How does a binder hold on to a site that offers exposed loop backbone, a small nonpolar patch of prolines and a phenylalanine, and a rim of mixed charges? It has to cover the nonpolar part while finding partners for the polar groups it takes away from water. That is the problem posed to a nanobody by our target, a carboxymuconolactone decarboxylase family protein from Rhodospirillales.

Here is the target: MHGKLPETPELAAIRARETTIGVPLDYQRDMAEASPGSALRLQEIGRLVRENQSVPEPVAMMAALGATTAEDCGDCVQIYVNLALKAGVDKAMVKAALEHRYSDLPTDLKLGFCFGRTVSENDPMLLEKGQALEARFGRKALVDLALVVALARFYPTVKRALGHSRTCAEAKVKI

And here is the starting nanobody: EVQLVESGGGLVQAGGSLRLSCVASGIIDSDDNMAWYRQPPGNERDWVATIVGDSKYYADSVKGRFTVSRDNAKNTLYLQMNSLEPEDTATYYCWDGDPDIWGQGTLVTVSS

Backbone model:
């Protein structure tokens, strides 16, 4: 997907990320063209949060999925669908979460998804969901997962600021 | 003060098996889970498996082929890798929840 020029560090990072998430990052390529340093920083922020989680990866990915379903961004939801599947969450469980069938989810995945959604919606049940997560995985895990939820919302915010929100909102999620 | 030392990597043919070990020295934060990550050449570091208490979690790509376990008396985390595929080629890292501490890792090369 790169042009004829040698691959720069920021383009290499974008390509590697696209391979992992299975979704094009056109807005990040636009960032790299205008401000290569900003594209690198955005990639580093993501990496630092992803690599430093105290919860199991499928729990973190379900929390990110829950957070993004509160956003009007199909591409953003698709990223965490893909990452949840890659983390070993069954397709049926991802579908159940997106269709609000929480009783079909194993306890740990339900904790993650509902935490992410309630934080993003600023739902009155937030304290209860946070306490349940903390009881299961500890206080450090709650703190680290808060960053995962924020990161999941960070990308839609950047996309909107850069004029990419229409394509995001119109994207159809595939499971 | 905690150091993580991975071992057990090597060259193996597709379909083969390896067992990786990670010995933790020093005090492990009791709140941390333990996990295996891998970094394929030229790619991002990927999560492989996690153990927290008695619960075990696996990436989809390794489910049914890899088993994580630990021996708490020895402060040792294990990764049993069966039915290895060329796509499993990577440097494997053990992690104990400290974001600033990564060992040198152990290289696994799976030839076709």
């Amino acid at each position: 997907m790169h042009g004829k020029l040698p691959e720069t560090p920021e383009l290499a990072a974008i390509r590697a990320r696209e391979t992992t998430i299975g979704v094009p990052l056109d807005y990040q390529r636009d960032m790299a063209e205008a401000s290569p340093g900003s594209a690198l920083r955005l990639q580093e922020i993501g990496r630092l949060v992803r690599e430093n989680q105290s919860v199991p990866e499928p729990v973190a990915m379900m929390a990110a999925l829950g957070a993004t379903t509160a956003e009007d961004c199909g591409d953003c939801v698709q990223i965490y669908v893909n990452l949840a599947l890659k983390a070993g969450v069954d397709k049926a469980m991802v579908k159940a979460a997106l269709e609000h069938r929480y009783s079909d989810l194993p306890t740990d995945l339900k904790l993650g998804f509902c935490f992410g959604r309630t934080v993003s919606e600023n739902d009155p049940m937030l304290l209860e969901k946070g306490q349940a997560l903390e009881a299961r995985f500890g206080r450090k895990a709650l703190v680290d997962l808060a960053l995962v939820v924020a990161l999941a919302r960070f990308y839609p915010t950047v996309k909107r600021a850069l004029g990419h929100s229409r394509t995001c909102a119109e994207a159809k999620v595939k499971i | 003060e905690v150091q993580l030392v991975e071992s057990g990597g090597g060259l193996v043919q597709a379909g083969g098996s390896l067992r990786l070990s990670c010995v933790a020295s020093g005090i492990i934060d009791s709140d941390d889970n333990m996990a295996w990550y891998r970094q394929p050449p030229g790619n991002e570091r990927d999560w492989v498996a996690t153990i927290v208490g008695d619960s075990k979690y696996y990436a989809d790509s390794v489910k049914g082929r890899f088993t994580v376990s630990r021996d708490n008396a020895k402060n040792t985390l294990y990764l049993q890798m069966n039915s290895l595929e060329p796509e499993d080629t990577a440097t494997y890292y053990c992690w104990d929840g400290d974001p600033d501490i990564w060992g040198q890792g152990t290289l696994v090369t799976v030839s076709s």

Numbering runs sequentially along each chain, with no antibody scheme. Every structure and every change in binding comes from computation, and none from the lab. Each step makes a few swaps in the template, the best nanobody so far.

We begin with D32E, Y57A and G97S, which are expected to reduce affinity sharply. In the template, binder D32 has no lasting contact, but Y57 in CDR2 rests on target P56 and P58 and hydrogen-bonds to target D108, while the backbone of G97 in CDR3 bonds to target K140. Alanine lacks both ring and hydroxyl, a plausible cost, though the variant cannot be placed reliably.

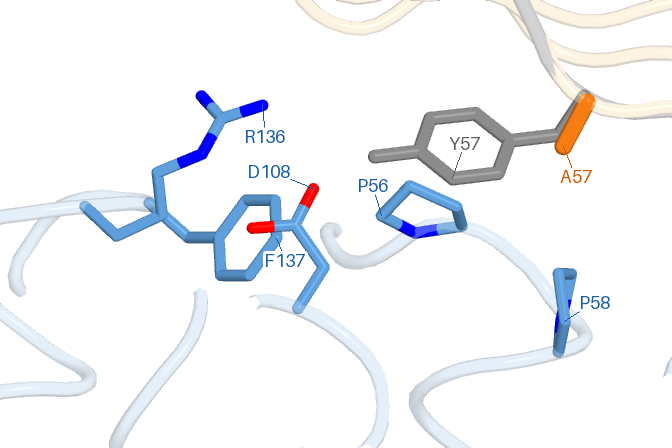
Y57A is overlaid on the template's pose near target P56, P58 and D108, with the old side chain gray, the new one orange and target residues blue. Throughout, dashed lines are the polar contacts of just the one model drawn; a bond that most other predictions lack is treated as absent in the text.

Next come M34L, V52F and D98T, and they are expected to enhance affinity greatly. Only binder position 52 holds a contact, meeting target F137 before and after; the larger ring may cover that patch better. Elsewhere, binder N33 gains packing and a backbone hydrogen bond at target V55, and binder W95 reaches target E51. All three swaps enter the template and share the credit.

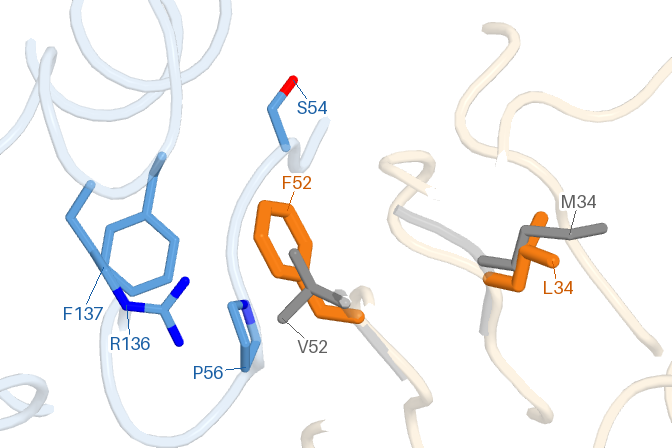
V52F and M34L are shown with target S54, P56, R136 and F137.

With Y58M, G97V and P99D, we expect a large reduction in affinity. Binder position 58 stays peripheral and position 99 loses a faint contact. The new valine settles against target S54, while binder N33 gives up its packing on target S54 and V55 and moves a hydrogen bond from V55 to S54. A side chain at 97 may crowd that arrangement.

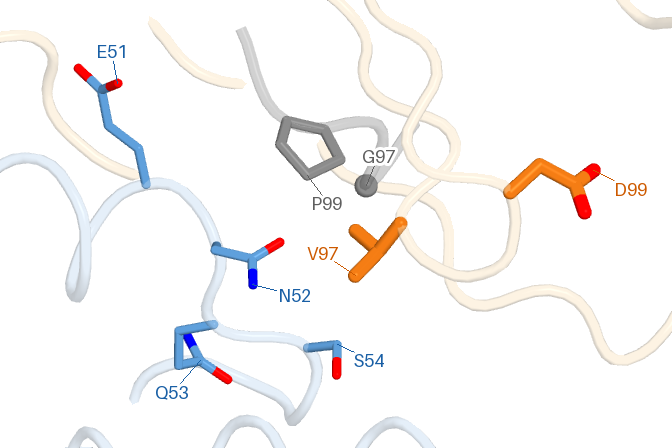
G97V and P99D appear beside target E51 through S54.

S55N with A59L is expected to reduce affinity. Binder position 55 still only grazes the target, whereas the leucine now leans on target K86 and binder D60 adds packing on target G88. These added contacts do not explain the loss.

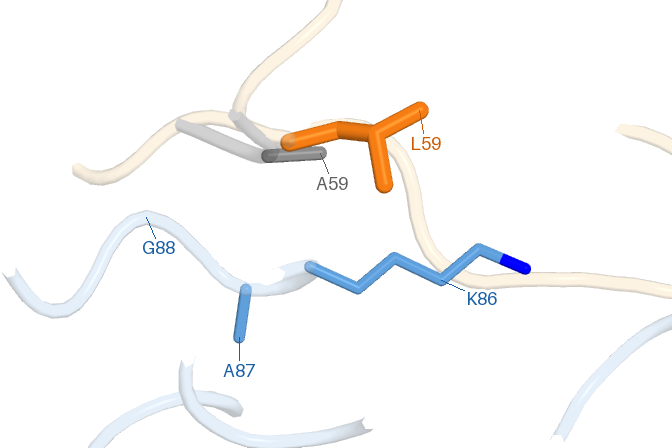
A59L is drawn with target K86, A87 and G88.

Now take N33Q and W95L: expected affinity falls steeply. Binder N33, in CDR1, hydrogen-bonds to the backbone of target Q53 and V55, and binder W95 lies across target E51 to Q53. The variant has no dependable pose, but a longer amide and a smaller hydrophobe could each fit this loop less well.

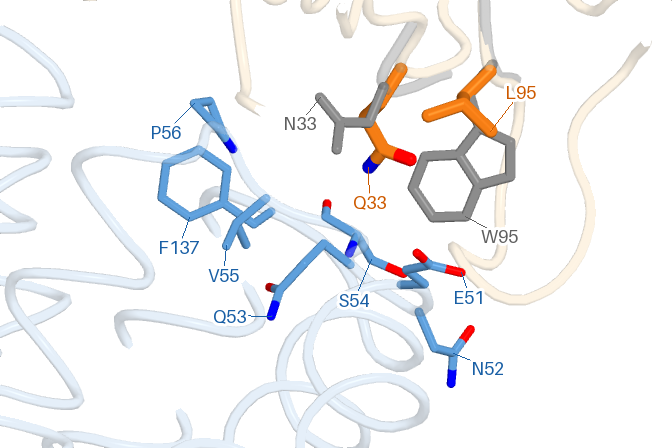
N33Q and W95L are overlaid on the template's pose along target E51 through P56.

The pair T50Y and Y57F is expected to reduce affinity strongly, and leaves the binding geometry uncertain. Binder T50 sits against target P56, where tyrosine may be too bulky. Phenylalanine at 57 keeps the ring but cannot hydrogen-bond to target D108. Either could be responsible.

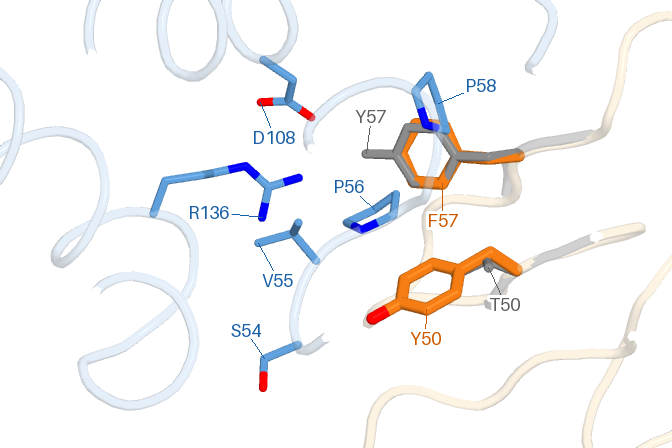
T50Y and Y57F are set on the template's pose near target P56, P58 and D108.

For Y57I, Y58F and G97L, the expectation is much lower affinity. Binder Y58 only brushes target A87 and G88, so suspicion falls more on losing the ring over the target's prolines, or on adding bulk at 97. Without a trustworthy pose, that remains an inference.

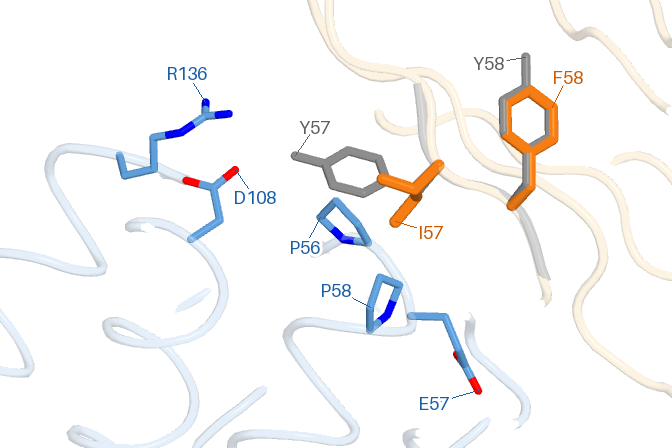
Y57I and Y58F are overlaid on the template's pose by target P56, P58 and D108.

Swapping in T50L and A59Q is expected to cut affinity heavily, and no clear docking emerges. Binder A59 merely skirts target K86 to G88. Leucine, like tyrosine, is larger than threonine, which suggests limited room beside target P56.

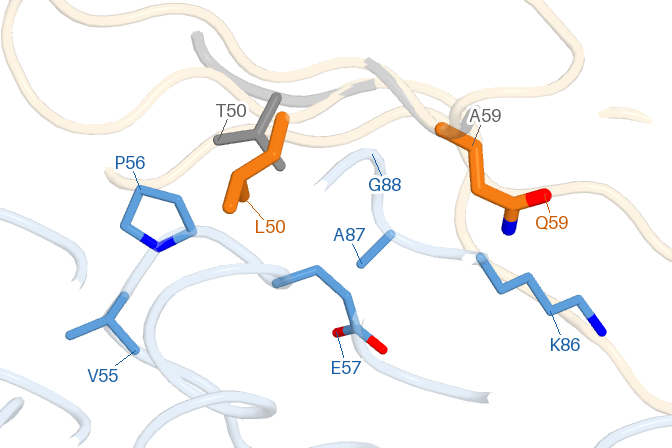
T50L and A59Q are placed on the template's pose with target P56 and K86 through G88.

Y57T, Y58L and G97P together are expected to reduce affinity greatly. The new contacts are uncertain, but threonine probably cannot span the target's prolines and reach its D108, and proline restricts a CDR3 backbone that glycine leaves free.

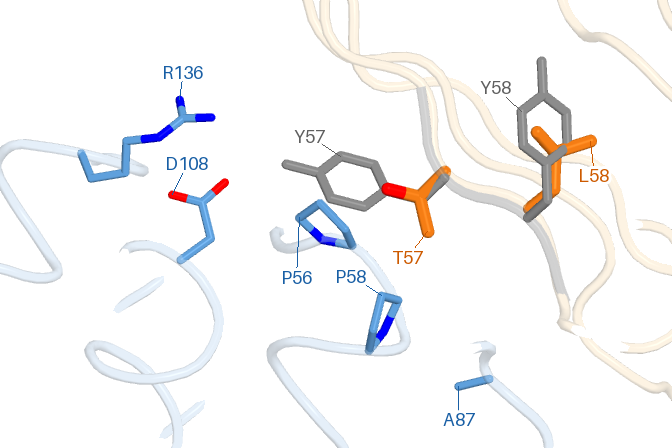
Y57T and Y58L are overlaid on the template's pose near target P56, P58, A87 and D108.

What about F52M, Y57K and P99A? Predicted affinity drops sharply, with no settled pose. Binder P99 has only glancing contacts, but the other two swaps remove the rings that meet target F137, P56 and P58. Flexible chains may be poor substitutes.

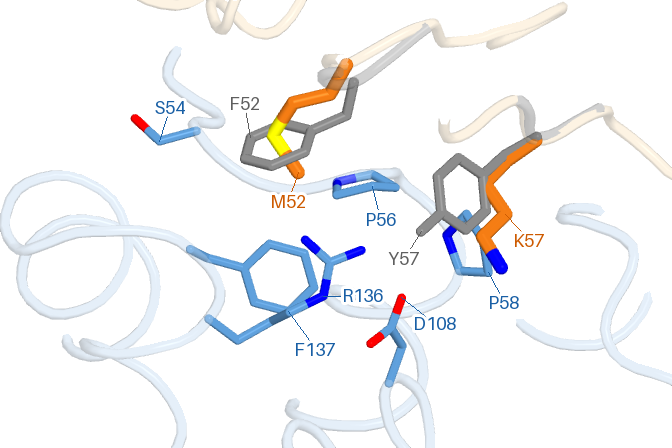
F52M and Y57K are set on the template's pose by target P56, P58, D108 and F137.

Y57H with G97A is expected to lower affinity by a wide margin. Histidine is aromatic but shorter than tyrosine and may miss target D108, while even a methyl group could disturb the backbone at binder position 97. No reliable pose is available to check either idea.

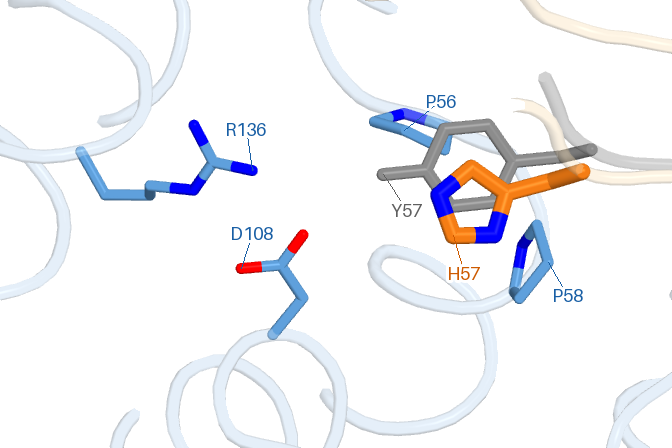
Y57H is shown with target P56, P58, D108 and R136.

The step to D32N and K56T is expected to enhance affinity. Neither binder position holds a contact before or after, and binder W95 loses its packing on target E51, so the contacts offer no explanation. Each swap removes a charge, and both join the template.

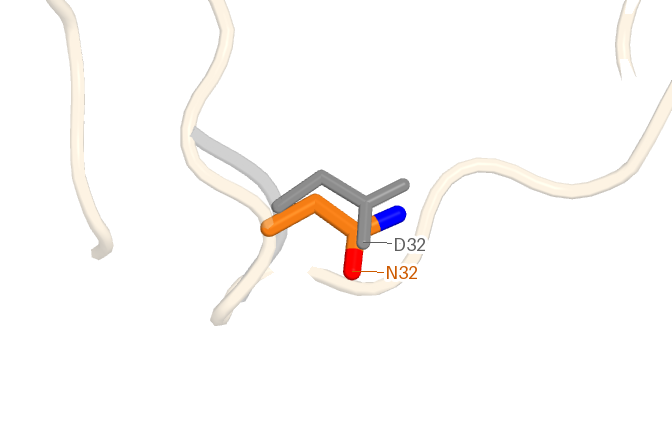
D32N is shown with no target residue near enough to draw.

D29P, T56L and D100T leave expected affinity about the same. Binder positions 29 and 56 remain out of contact. Threonine at 100 removes a negative charge near target E51, but binder Y57 loses a hydrogen bond that it makes to target R136 in this template. The effects may cancel, and the template stays.

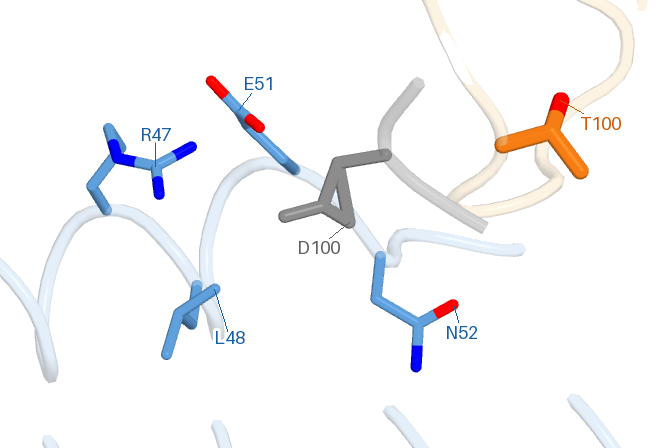
D100T is drawn with target R47, L48, E51 and N52.

From N33F and F52I we expect a steep reduction in affinity, and the variant's placement is unclear. Phenylalanine cannot reproduce the asparagine's hydrogen bonds to the target loop, and isoleucine replaces a ring that now touches both target P56 and F137.

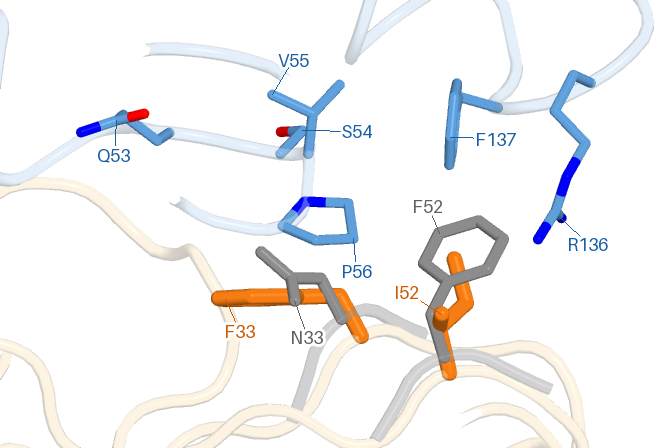
N33F and F52I are overlaid on the template's pose with target Q53 through P56 and F137.

N33V, F52L and D100T are expected to reduce affinity severely, again without a credible pose. Since D100T has appeared in a neutral step, the likelier causes are losing the amide at the target loop and the ring at target F137.

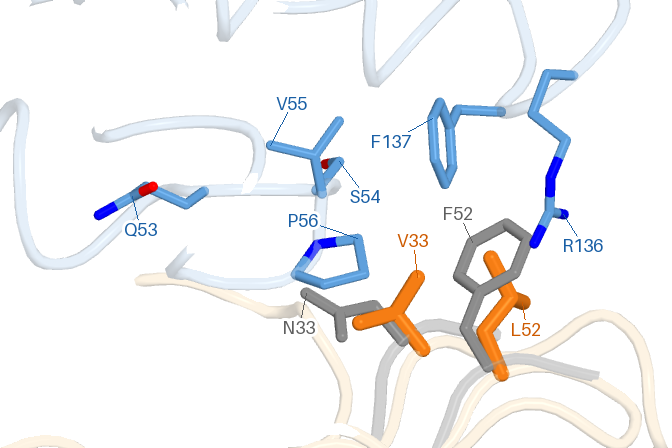
N33V and F52L are placed on the template's pose near target Q53, V55 and F137.

With N32D, G53D and D100T, predicted affinity is far lower. Binder positions 32 and 100 make no lasting contact, and the new D53 only brushes target R136 despite their opposite charges. Binder S55 and Y57 lose hydrogen bonds to that arginine, and binder N33 loses one to target Q53, so the nanobody's loops may have shifted.

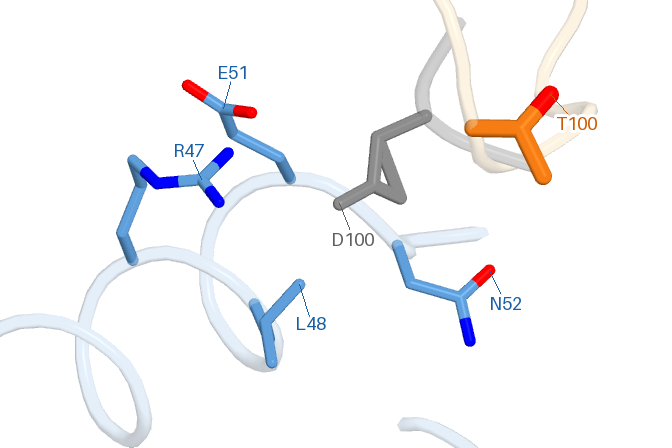
D100T appears beside target R47, L48, E51 and N52.

G53R, P99R and D100S are expected to enhance affinity. Binder position 53, previously out of contact, now hydrogen-bonds to the backbone of target R136, despite the like charges. Binder R99 just grazes target K140, while binder S100 trades an acid near target E51 for hydrogen bonds to target N52 and K140. Elsewhere, binder F52 adds packing on target R136, binder W95 bonds to the backbone of target Q53, and binder N33 exchanges its two backbone partners for target S54. The new bonds plausibly help, though no swap is isolated, and all three are kept.

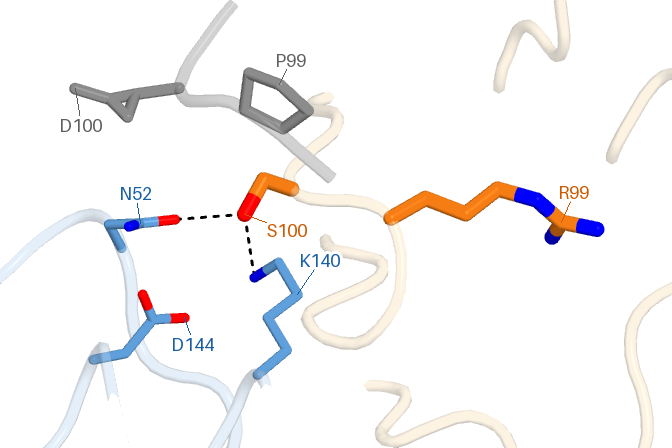
D100S and P99R are shown with target N52, K140 and D144, the old binder overlaid on the new pose.

That gives the best design overall, carrying D32N, M34L, V52F, G53R, K56T, D98T, P99R and D100S, with an expected affinity far above the start: EVQLVESGGGLVQAGGSLRLSCVASGIIDSDNNLAWYRQPPGNERDWVATIFRDSTYYADSVKGRFTVSRDNAKNTLYLQMNSLEPEDTATYYCWDGTRSIWGQGTLVTVSS

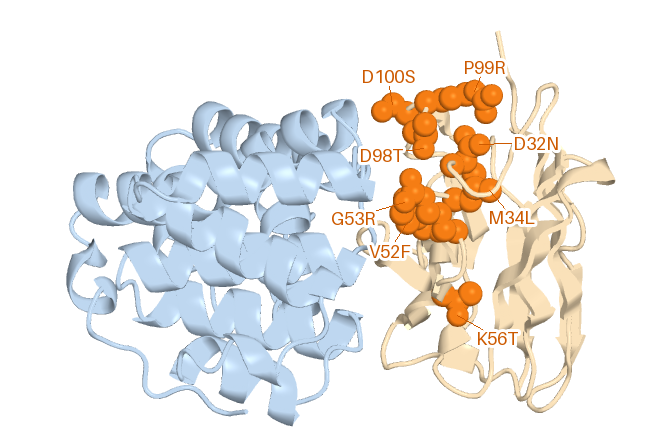
The whole complex has the target in pale blue, the binder in pale orange and side chains that differ from the start as orange spheres.

So what does this target want? The predictions favor aromatic rings on its nonpolar patch: binder F52 on target F137, and binder Y57 over the two prolines with its hydroxyl at target D108. Along the target loop, they favor a short amide at binder position 33, tryptophan at 95, a compact threonine at 50 and glycine at 97. At the rim they favor hydrogen-bonding side chains, such as binder R53 and S100.

The framework takes part too, though no step tests these positions. Binder W47 covers target E57, P58 and A87, binder E44 forms salt bridges with target R17 and R50, and binder D60 and K63 bond to the backbone of target K86 and G88.

The predictions argue against replacing the binder's N33, F52 or Y57, adding bulk at 50 or 97, or placing acids at 32, 53 or 99. Because the swaps always come in groups, each of these preferences is an inference from the pattern.